The target is a gephyrin-like protein from Euteleostomi, possibly a single domain of it.

Target sequence: MQGILDPRPTIIKARLSCDVKLDPRPEYHRCILTWHHQEPLPWAQSTGTQMSSRLMSMRSANGLLMLPPKTEQYVELHKGEVVDVMVIGRL

Starting nanobody, numbered sequentially along the chain: QVQLVESGGGLVQAGGSLRLSCAASGSTISDYLAGWYRQAPGKQRELVAAIPNDGDTLYADSVKGRFTISRDNAKNTVYLQMNSLKPGDTAVYYCNLVQMRTRTLTQYWGQGTQVTVSS

In silico complex, binder last:
């Protein structure tokens, strides 16, 4: 036990900061995870297009927002919905 | 059931190069986000690089410009080309596949391959 760090989860739960339309394929968007005081889940804010997000993530992005594919009944996610985010940097 | 087998690790001098391979079996990788993670002794597992089937690759800041992730869906294999290796890159490297379905996120992990970079 001593000398073994508990691994942090690679993929965590977060709340979506803005509505997002889903694509027929899964999509992965750079995002910024922000914890608000005493809230159990962070908020994930997408940093824009993948090219713009790449530049911003070199300075601030710490997550990869993981979006499911759309279905006939489920074409978008709304602000506040719980989503999966892959951690890509120090939180 | 998907299985992932990493290979290509080993001992290398600083400044050297290695190419890691991750062979998948049990399913095609075309619907997966493929990735490489690493874990050094006493540290948390961290993302190194990720490549979706469509879209841009992702790299940890510590490896940008030095490492290149790629995939060959026909060979069902994911690669990590590691150049300009530093002692700080010493870790066990794990291949990972993630599948996003409407209500399900599924992950598969390899057993890892050791990379040791001597100064």
């Amino acid at each position: 036990m001593q000398g073994i760090l508990d691994p942090r989860p690679t993929i965590i739960k977060a709340r979506l900061s803005c509505d997002v339309k889903l694509d027929p394929r899964p999509e992965y968007h750079r995002c910024i995870l922000t914890w608000h005081h005493q809230e159990p889940l962070p908020w994930a804010q997408s940093t824009g297009t993948q090219m713009s997000s790449r530049l911003m993530s070199m300075r601030s992005a710490n997550g990869l927002l993981m979006l499911p594919p759309k279905t006939e009944q489920y074409v978008e996610l709304h602000k506040g919905e719980v989503v999966d985010v892959m951690v890509i940097g120090r939180l | 059931q998907v299985q992932l087998v990493e290979s290509g690790g080993g001992l290398v001098q600083a400044g050297g190069s290695l190419r890691l391979s991750c062979a998948a079996s049990g399913s095609t990788i075309s619907d997966y986000l493929a990735g490489w993670y690493r874990q050094a002794p006493g540290k948390q597992r961290e993302l190194v690089a990720a490549i979706p089937n469509d879209g841009d690759t992702l790299y940890a800041d510590s490896v940008k410009g030095r490492f290149t992730i790629s995939r060959d869906n026909a060979k069902n294999t994911v690669y990590l080309q590691m150049n300009s290796l530093k002692p700080g890159d010493t870790a066990v490297y794990y291949c990972n596949l993630v599948q996003m379905r409407t209500r399900t996120l599924t992950q598969y992990w390899g057993q890892g391959t050791q990379v040791t970079v001597s100064s």

All structures and binding changes here are a computer model's predictions, not measurements.

What happens if the binder takes L33->V + D56->N? L33, in CDR1, packs against target Y28, while D56, in CDR2, has no steady partner. Predicted binding is essentially unchanged, and the starting design remains the parent. The pose shifts, with V33 reaching target Y28, L64 and M86 and N56 grazing target R30. Binder D54 loses its salt bridge to target R25, so gains and losses may cancel.

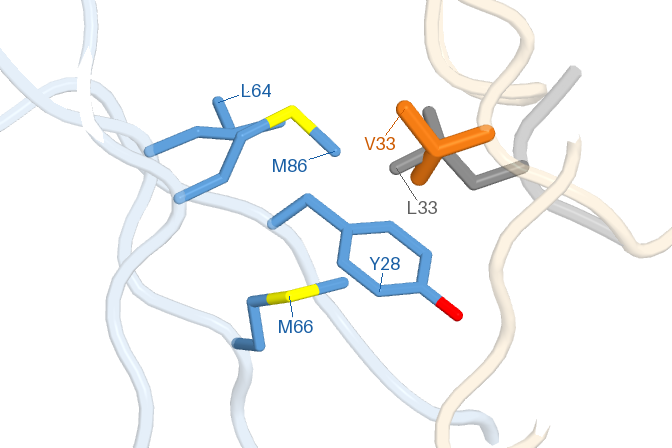
L33->V beside target Y28, L64, M66 and M86, with the old side chain gray, the new one orange and target residues blue. Each close-up shows one of several predicted models, with close polar atoms joined by dashes; the text follows the consensus of the predictions, so the two can differ.

How does R101->M + Q107->V fare in CDR3? R101 only brushes target P68 and P69, and Q107 rests on target I11. The pair is predicted to be harmful. The model cannot place this variant reliably, so contacts offer no explanation.

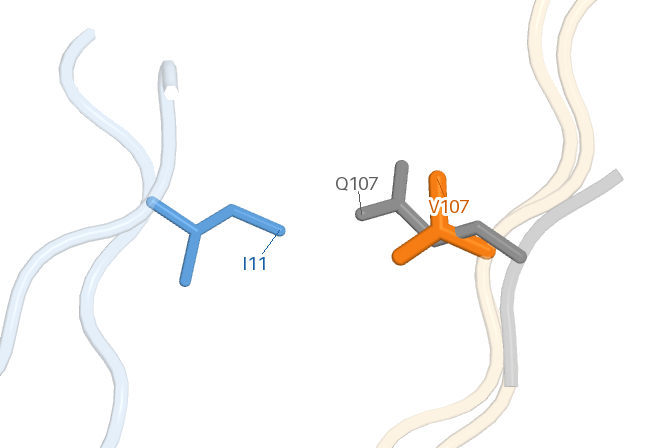
Q107->V beside target I11.

What about the conservative pair T28->S + R101->K? The binder's T28, in CDR1, makes no lasting contact, and R101 lies at the edge of the target's prolines. This variant underperforms in silico. K101 still skims target P69, but binder V98 comes off target I11. That lost packing may matter, though neither edit obviously explains it.

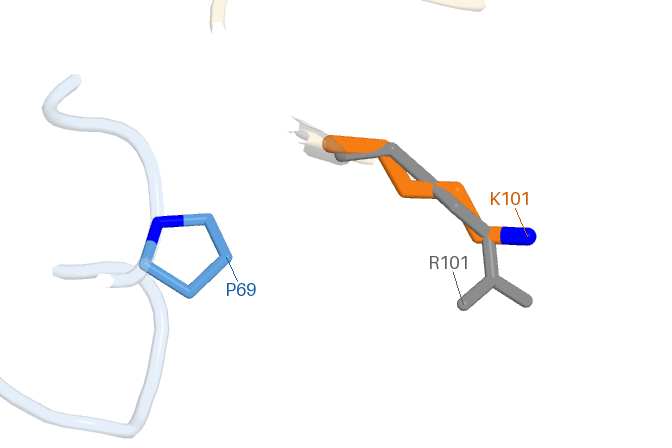
R101->K beside target P69.

The next round moves to CDR2: what does N53->P + D56->E do? Neither old residue holds on to the target. Predicted binding is stronger, and this becomes the parent. P53 packs on target Y28, and E56 lies against target R30 and forms a salt bridge with it. Glutamate's extra methylene plausibly supplies reach that aspartate lacks, while proline offers a rigid, nonpolar face to the tyrosine. Either edit, or both, could be responsible.

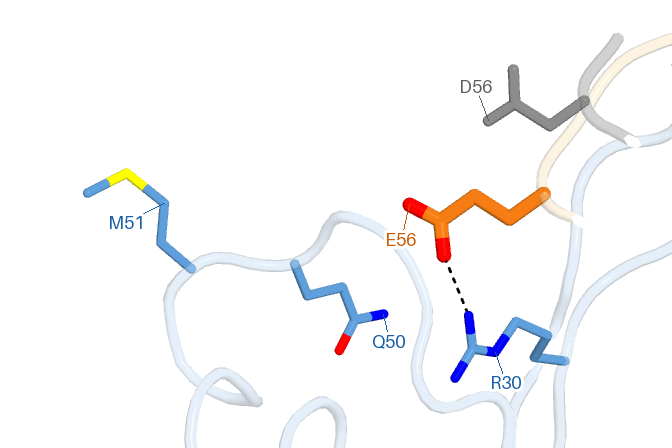
D56->E with target R30, Q50 and M51.

Where does P53->T + D54->Y + L105->T lead? P53 sits on target Y28, D54 now barely reaches target R25, and L105, in CDR3, packs against target I11, M66 and D84. Predicted binding is reduced. Y54 leans on target R25 and T105 hydrogen-bonds to target D84, but T53 leaves the tyrosine and the E56 salt bridge disappears. The new contacts apparently cannot repay that bridge and the leucine's nonpolar packing.

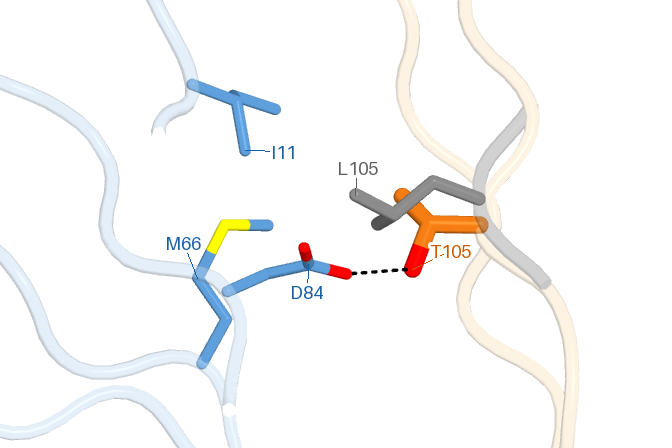
L105->T with target I11, M66 and D84.

And E56->D + T102->N? E56 pairs with target R30, and T102, in CDR3, packs on target T71. The variant is far less likely to bind, by the model. Neither new residue finds a steady partner, and binder M100 slips off target P26, Y28 and L67. Keeping the negative charge at 56 seems insufficient without the length, although the edit at 102 may share the blame.

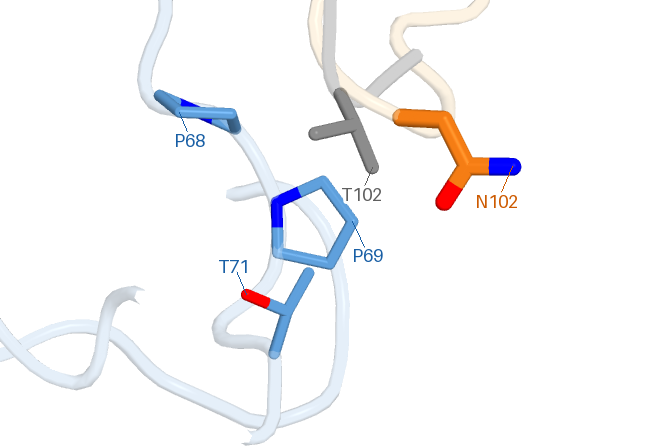
T102->N near target P68, P69 and T71.

What comes of A50->M + R101->L + T102->W? A50, in CDR2, just reaches target M86, R101 skims target P68 and P69, and T102 meets target T71. Predicted binding is weaker. M50 packs on target M86 and W102 spreads over target P68, T71 and Y74, but the pose shifts. Binder Y37, L47 and V98 lose target T10, M86 and I11, respectively, suggesting that the added bulk displaces existing packing.

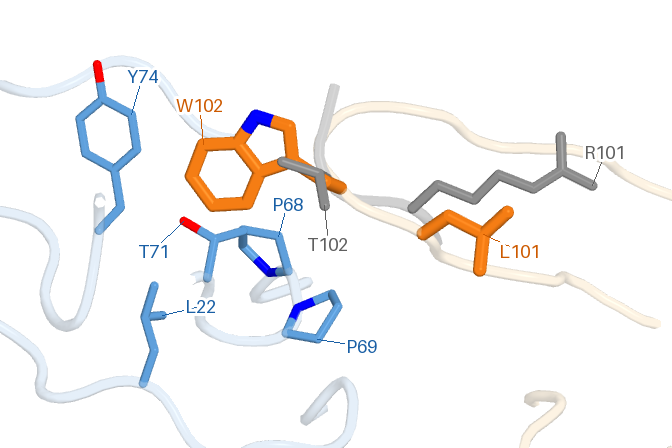
T102->W and R101->L with target L22, P68, P69, T71 and Y74.

How is L58->V + V98->L + R101->Y received? L58, in CDR2, covers target R30, G63, L64 and I88, V98 packs on target I11 and M66, and R101 remains peripheral. These edits are predicted to be harmful. In a shifted pose, V58 keeps only target I88, L98 trades target I11 for P9, and Y101 rests on target P69. Binder M100 also loses target P26 and Y28. Size may matter as much as hydrophobicity at 58 and 98.

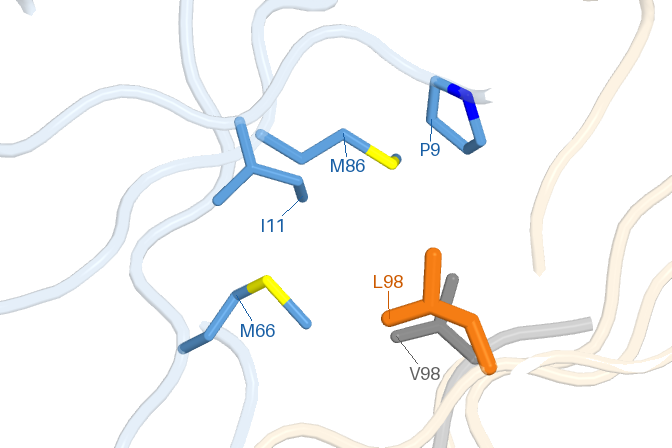
V98->L among target P9, I11, M66 and M86.

What would you expect from E56->D + Q99->E + M100->I? E56 bridges to target R30, Q99 in CDR3 has no steady contact, and M100 lies across target P26, Y28, M66, L67 and P68. Predicted binding is much weaker, and no dependable pose emerges. E56->D has now appeared in two large losses, which makes it a suspect without isolating it.

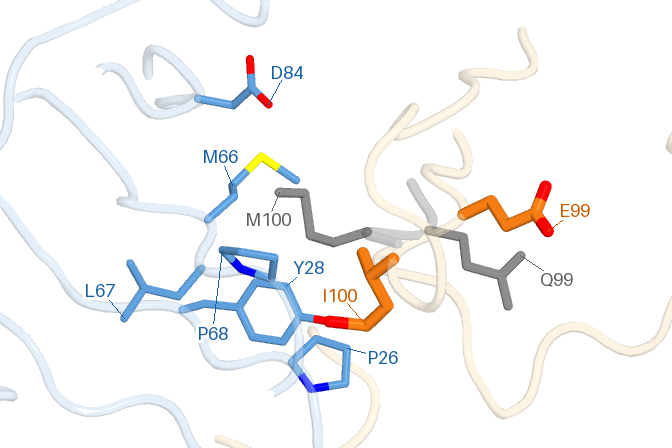
M100->I and Q99->E with target P26, Y28, M66, L67, P68 and D84.

What is the effect of L33->W + L58->T + T102->W? In this parent L33 nestles against target Y28, L64 and M86, L58 spans target R30, G63, L64 and I88, and T102 touches target T71. The variant underperforms badly in silico. With no trustworthy structure, we can only speculate that tryptophan crowds position 33 or that threonine covers the nonpolar patch at 58 poorly.

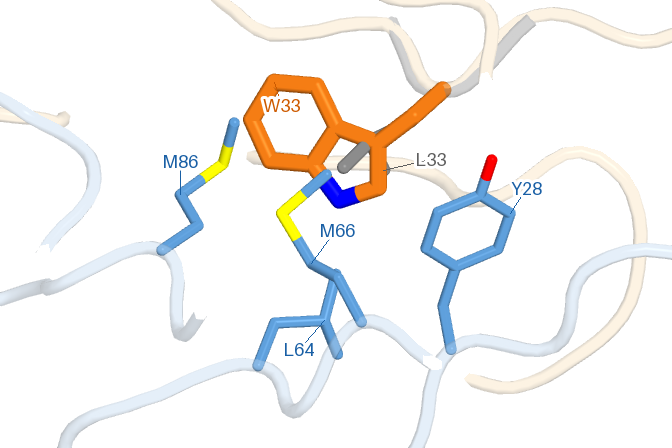
L33->W, overlaid on the parent's pose, with target Y28, L64, M66 and M86.

Does L33->R + Y59->R + T102->I change the picture? L33 faces the same hydrophobic cluster, Y59 in CDR2 grazes target I88, and T102 sits on target T71. Together they are predicted to be very harmful, and the model again settles on no pose. Burying arginine's charge among target Y28, L64 and M86 would be costly, which is one possible cause.

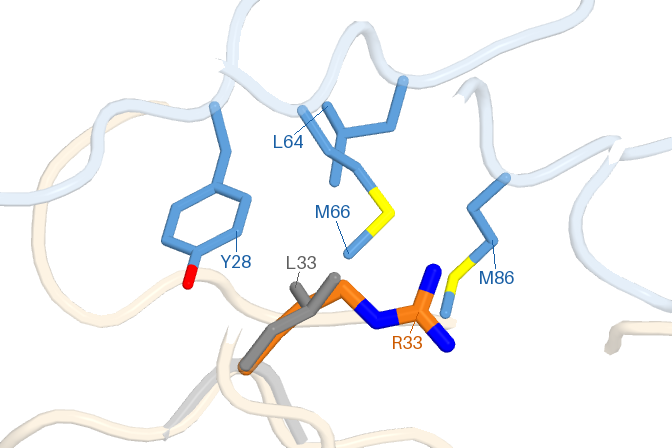
L33->R, overlaid on the parent's pose, with target Y28, L64, M66 and M86.

What follows from A50->E + E56->W? A50 lies just within reach of target M86, and E56 is the partner of target R30. Predicted binding is sharply reduced. No reliable complex is available to inspect, but tryptophan cannot form the salt bridge, and glutamate at 50 would bring a charge to a nonpolar surface.

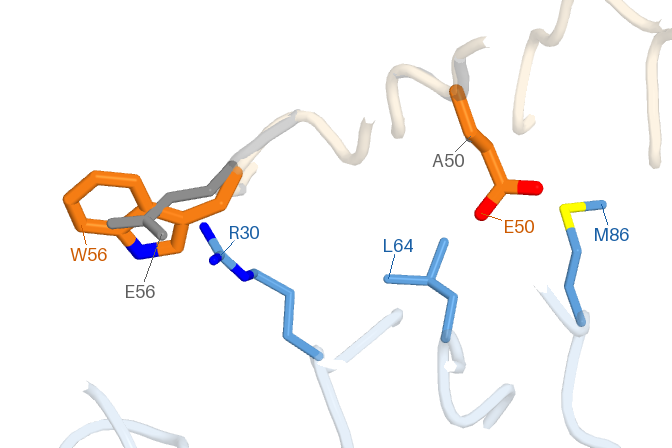
E56->W and A50->E, overlaid on the parent's pose, with target R30, L64 and M86.

Now for P52->I + L58->I in CDR2: which way does it go? P52 packs on target Y28, and L58 on target R30, G63, L64 and I88. This variant outperforms the parent in silico and replaces it. I52 keeps target Y28, while I58 retains just target L64 and I88. No contact is added, so the reason is unclear, though isoleucine's branched shape might fit better or steady the backbone.

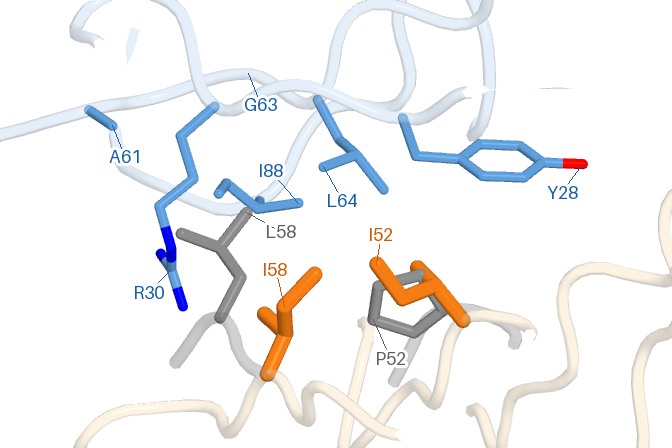
L58->I and P52->I with target Y28, R30, A61, G63, L64 and I88.

What does I52->M + P53->L do from here? Both old residues press against target Y28. The result is much less likely to bind, by the model. M52 moves to target L64 and L53 scarcely meets the tyrosine. Binder M100 gains a backbone hydrogen bond to target Y28 but loses target P26, and binder V98 loses target I11. Longer, more flexible side chains seem to hold the tyrosine less well here.

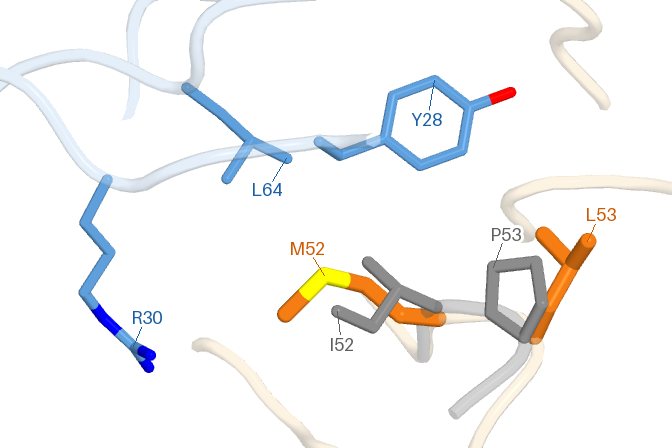
I52->M and P53->L with target Y28, R30 and L64.

How about A34->M + M100->I + T102->G? A34, in CDR1, has no steady contact, M100 currently covers target P26, M66, L67 and P68, and T102 meets target T71. The set is predicted to be harmless, with no clear gain, so the parent stays. I100 exchanges target L67 for Y28, G102 gives up target T71, and M34 finds no partner. Either the threonine is dispensable or another edit offsets its loss.

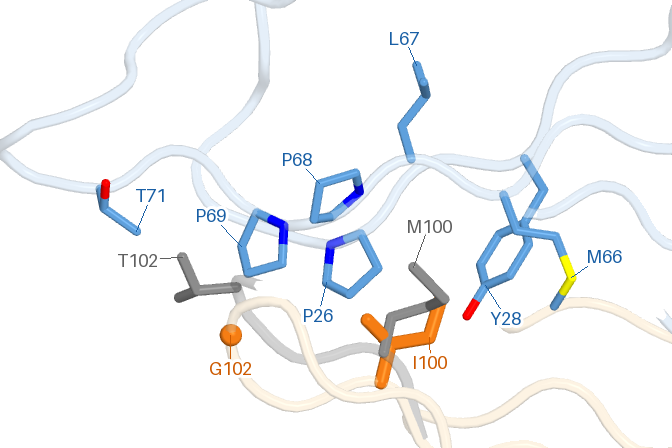
M100->I and T102->G with target P26, Y28, M66, L67, P68, P69 and T71.

Where does Y32->N + Q99->E + M100->I land? Y32, in CDR1, and Q99 have no lasting partners, while M100 lies on target P26, M66, L67 and P68. Predicted binding is improved, and all three edits pass into the new parent. I100 packs on target P26, Y28 and M66, N32 brushes target Y28, and E99 stays unengaged. Closer engagement of the tyrosine may help, but no single edit can claim the gain. Q99->E and M100->I also featured in a large loss on an earlier parent, which deepens the suspicion of their companion there, E56->D.

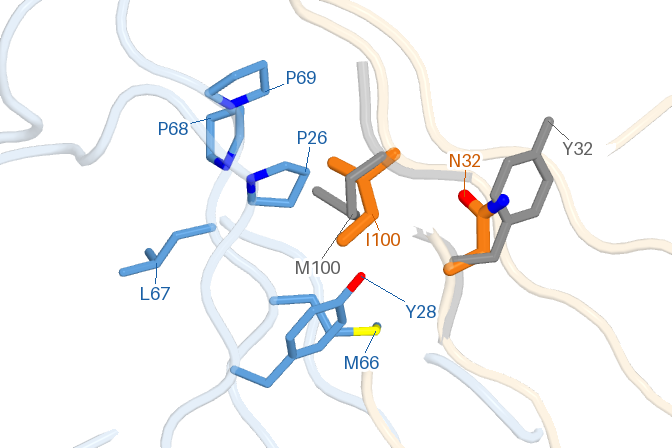
M100->I and Y32->N with target P26, Y28, M66, L67, P68 and P69.

What happens in CDR3 with V98->E + R101->N + T102->V? V98 packs on target I11, R101 skirts target P68 and P69, and T102 rests on target T71. Predicted binding is far weaker. V102 adds target Y74, but E98 only grazes target I11, Y28 and M66. Binder I100 loses target Y28, binder L105 loses target M66, and binder Q107 loses a hydrogen bond to target T10. A carboxylate in this nonpolar patch is the likeliest cause.

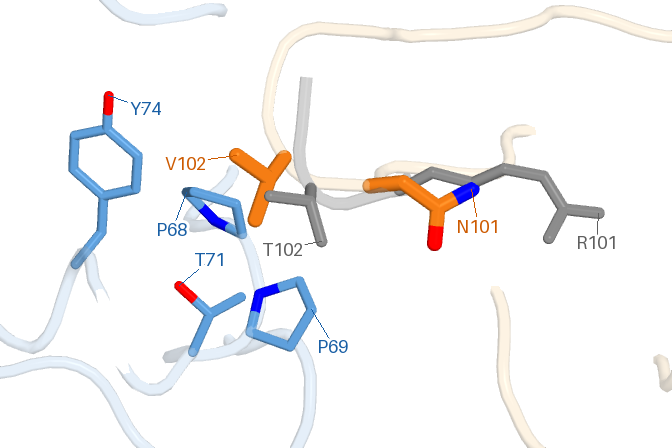
T102->V and R101->N with target P68, P69, T71 and Y74.

Does T28->S + I29->V in the binder's CDR1 matter? Neither residue touches the target steadily. Predicted binding is about the same, and the parent is kept. The smaller replacements make no steady contact either, so these positions appear to lie outside the interface.

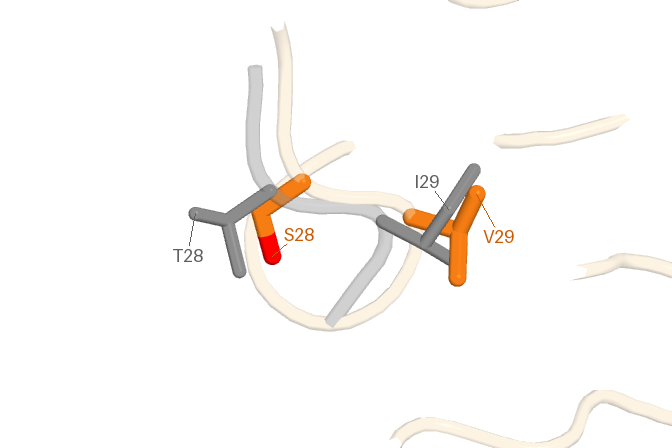
T28->S and I29->V, with no target residue close enough to draw.

And what of T28->S + A34->M? Once more, neither binder residue has a steady partner. The pair is predicted to be harmless but brings no advantage, and both new residues stay off the target. Since T28->S again seems tolerated, R101->K looks the likelier cause of their earlier joint loss, albeit on a different parent.

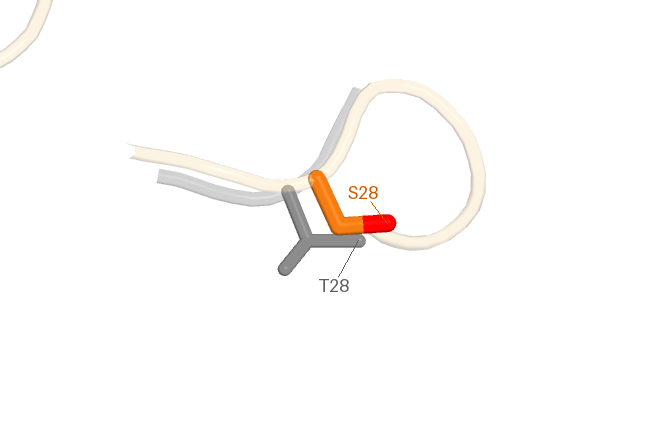
T28->S, with no target residue near enough to show.

The best design is therefore the parent carrying Y32->N + P52->I + N53->P + D56->E + L58->I + Q99->E + M100->I. Its predicted binding is much stronger than the start's, and the model is confident of its interface.

Final sequence: QVQLVESGGGLVQAGGSLRLSCAASGSTISDNLAGWYRQAPGKQRELVAAIIPDGETIYADSVKGRFTISRDNAKNTVYLQMNSLKPGDTAVYYCNLVEIRTRTLTQYWGQGTQVTVSS

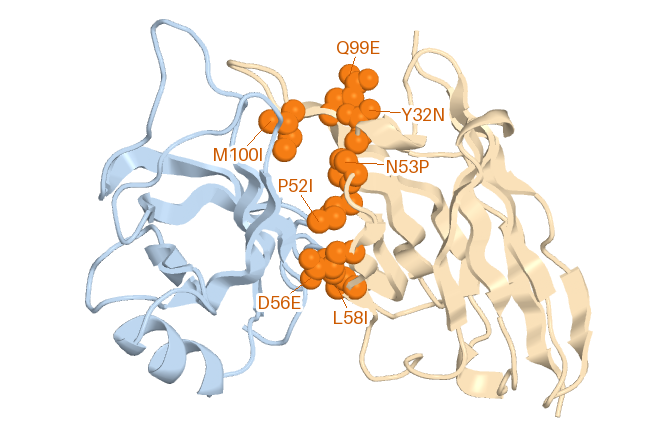
The whole final complex, with the target pale blue, the binder pale orange and the side chains that differ from the start as orange spheres.

So what does this target want? The predictions favor moderately sized nonpolar side chains over its strands. Binder L33, I52, P53 and I100 gather around target Y28, with L33 also reaching target L64 and M86, and I100 reaching target P26 and M66. Binder I58 and framework L47 cover target L64, M86 and I88 between them, while binder V98, L105 and Q107 meet target I11. Among polar contacts, the predictions favor glutamate at binder 56, long enough to pair with target R30. Binder Q107 and Q44 add hydrogen bonds to target T10 and the backbone of target D6.

They disfavor variants that put charge at binder 33, 50 or 98, add bulk at 33 or 50, shrink 58 or 105, lengthen 52 and 53 together, or give up E56. Every variant replacing binder R101 also has weaker predicted binding, which its slight contacts do not explain, whereas binder 28, 29 and 34 tolerate the edits tried. Because edits always came in groups, these preferences are inferences about each position.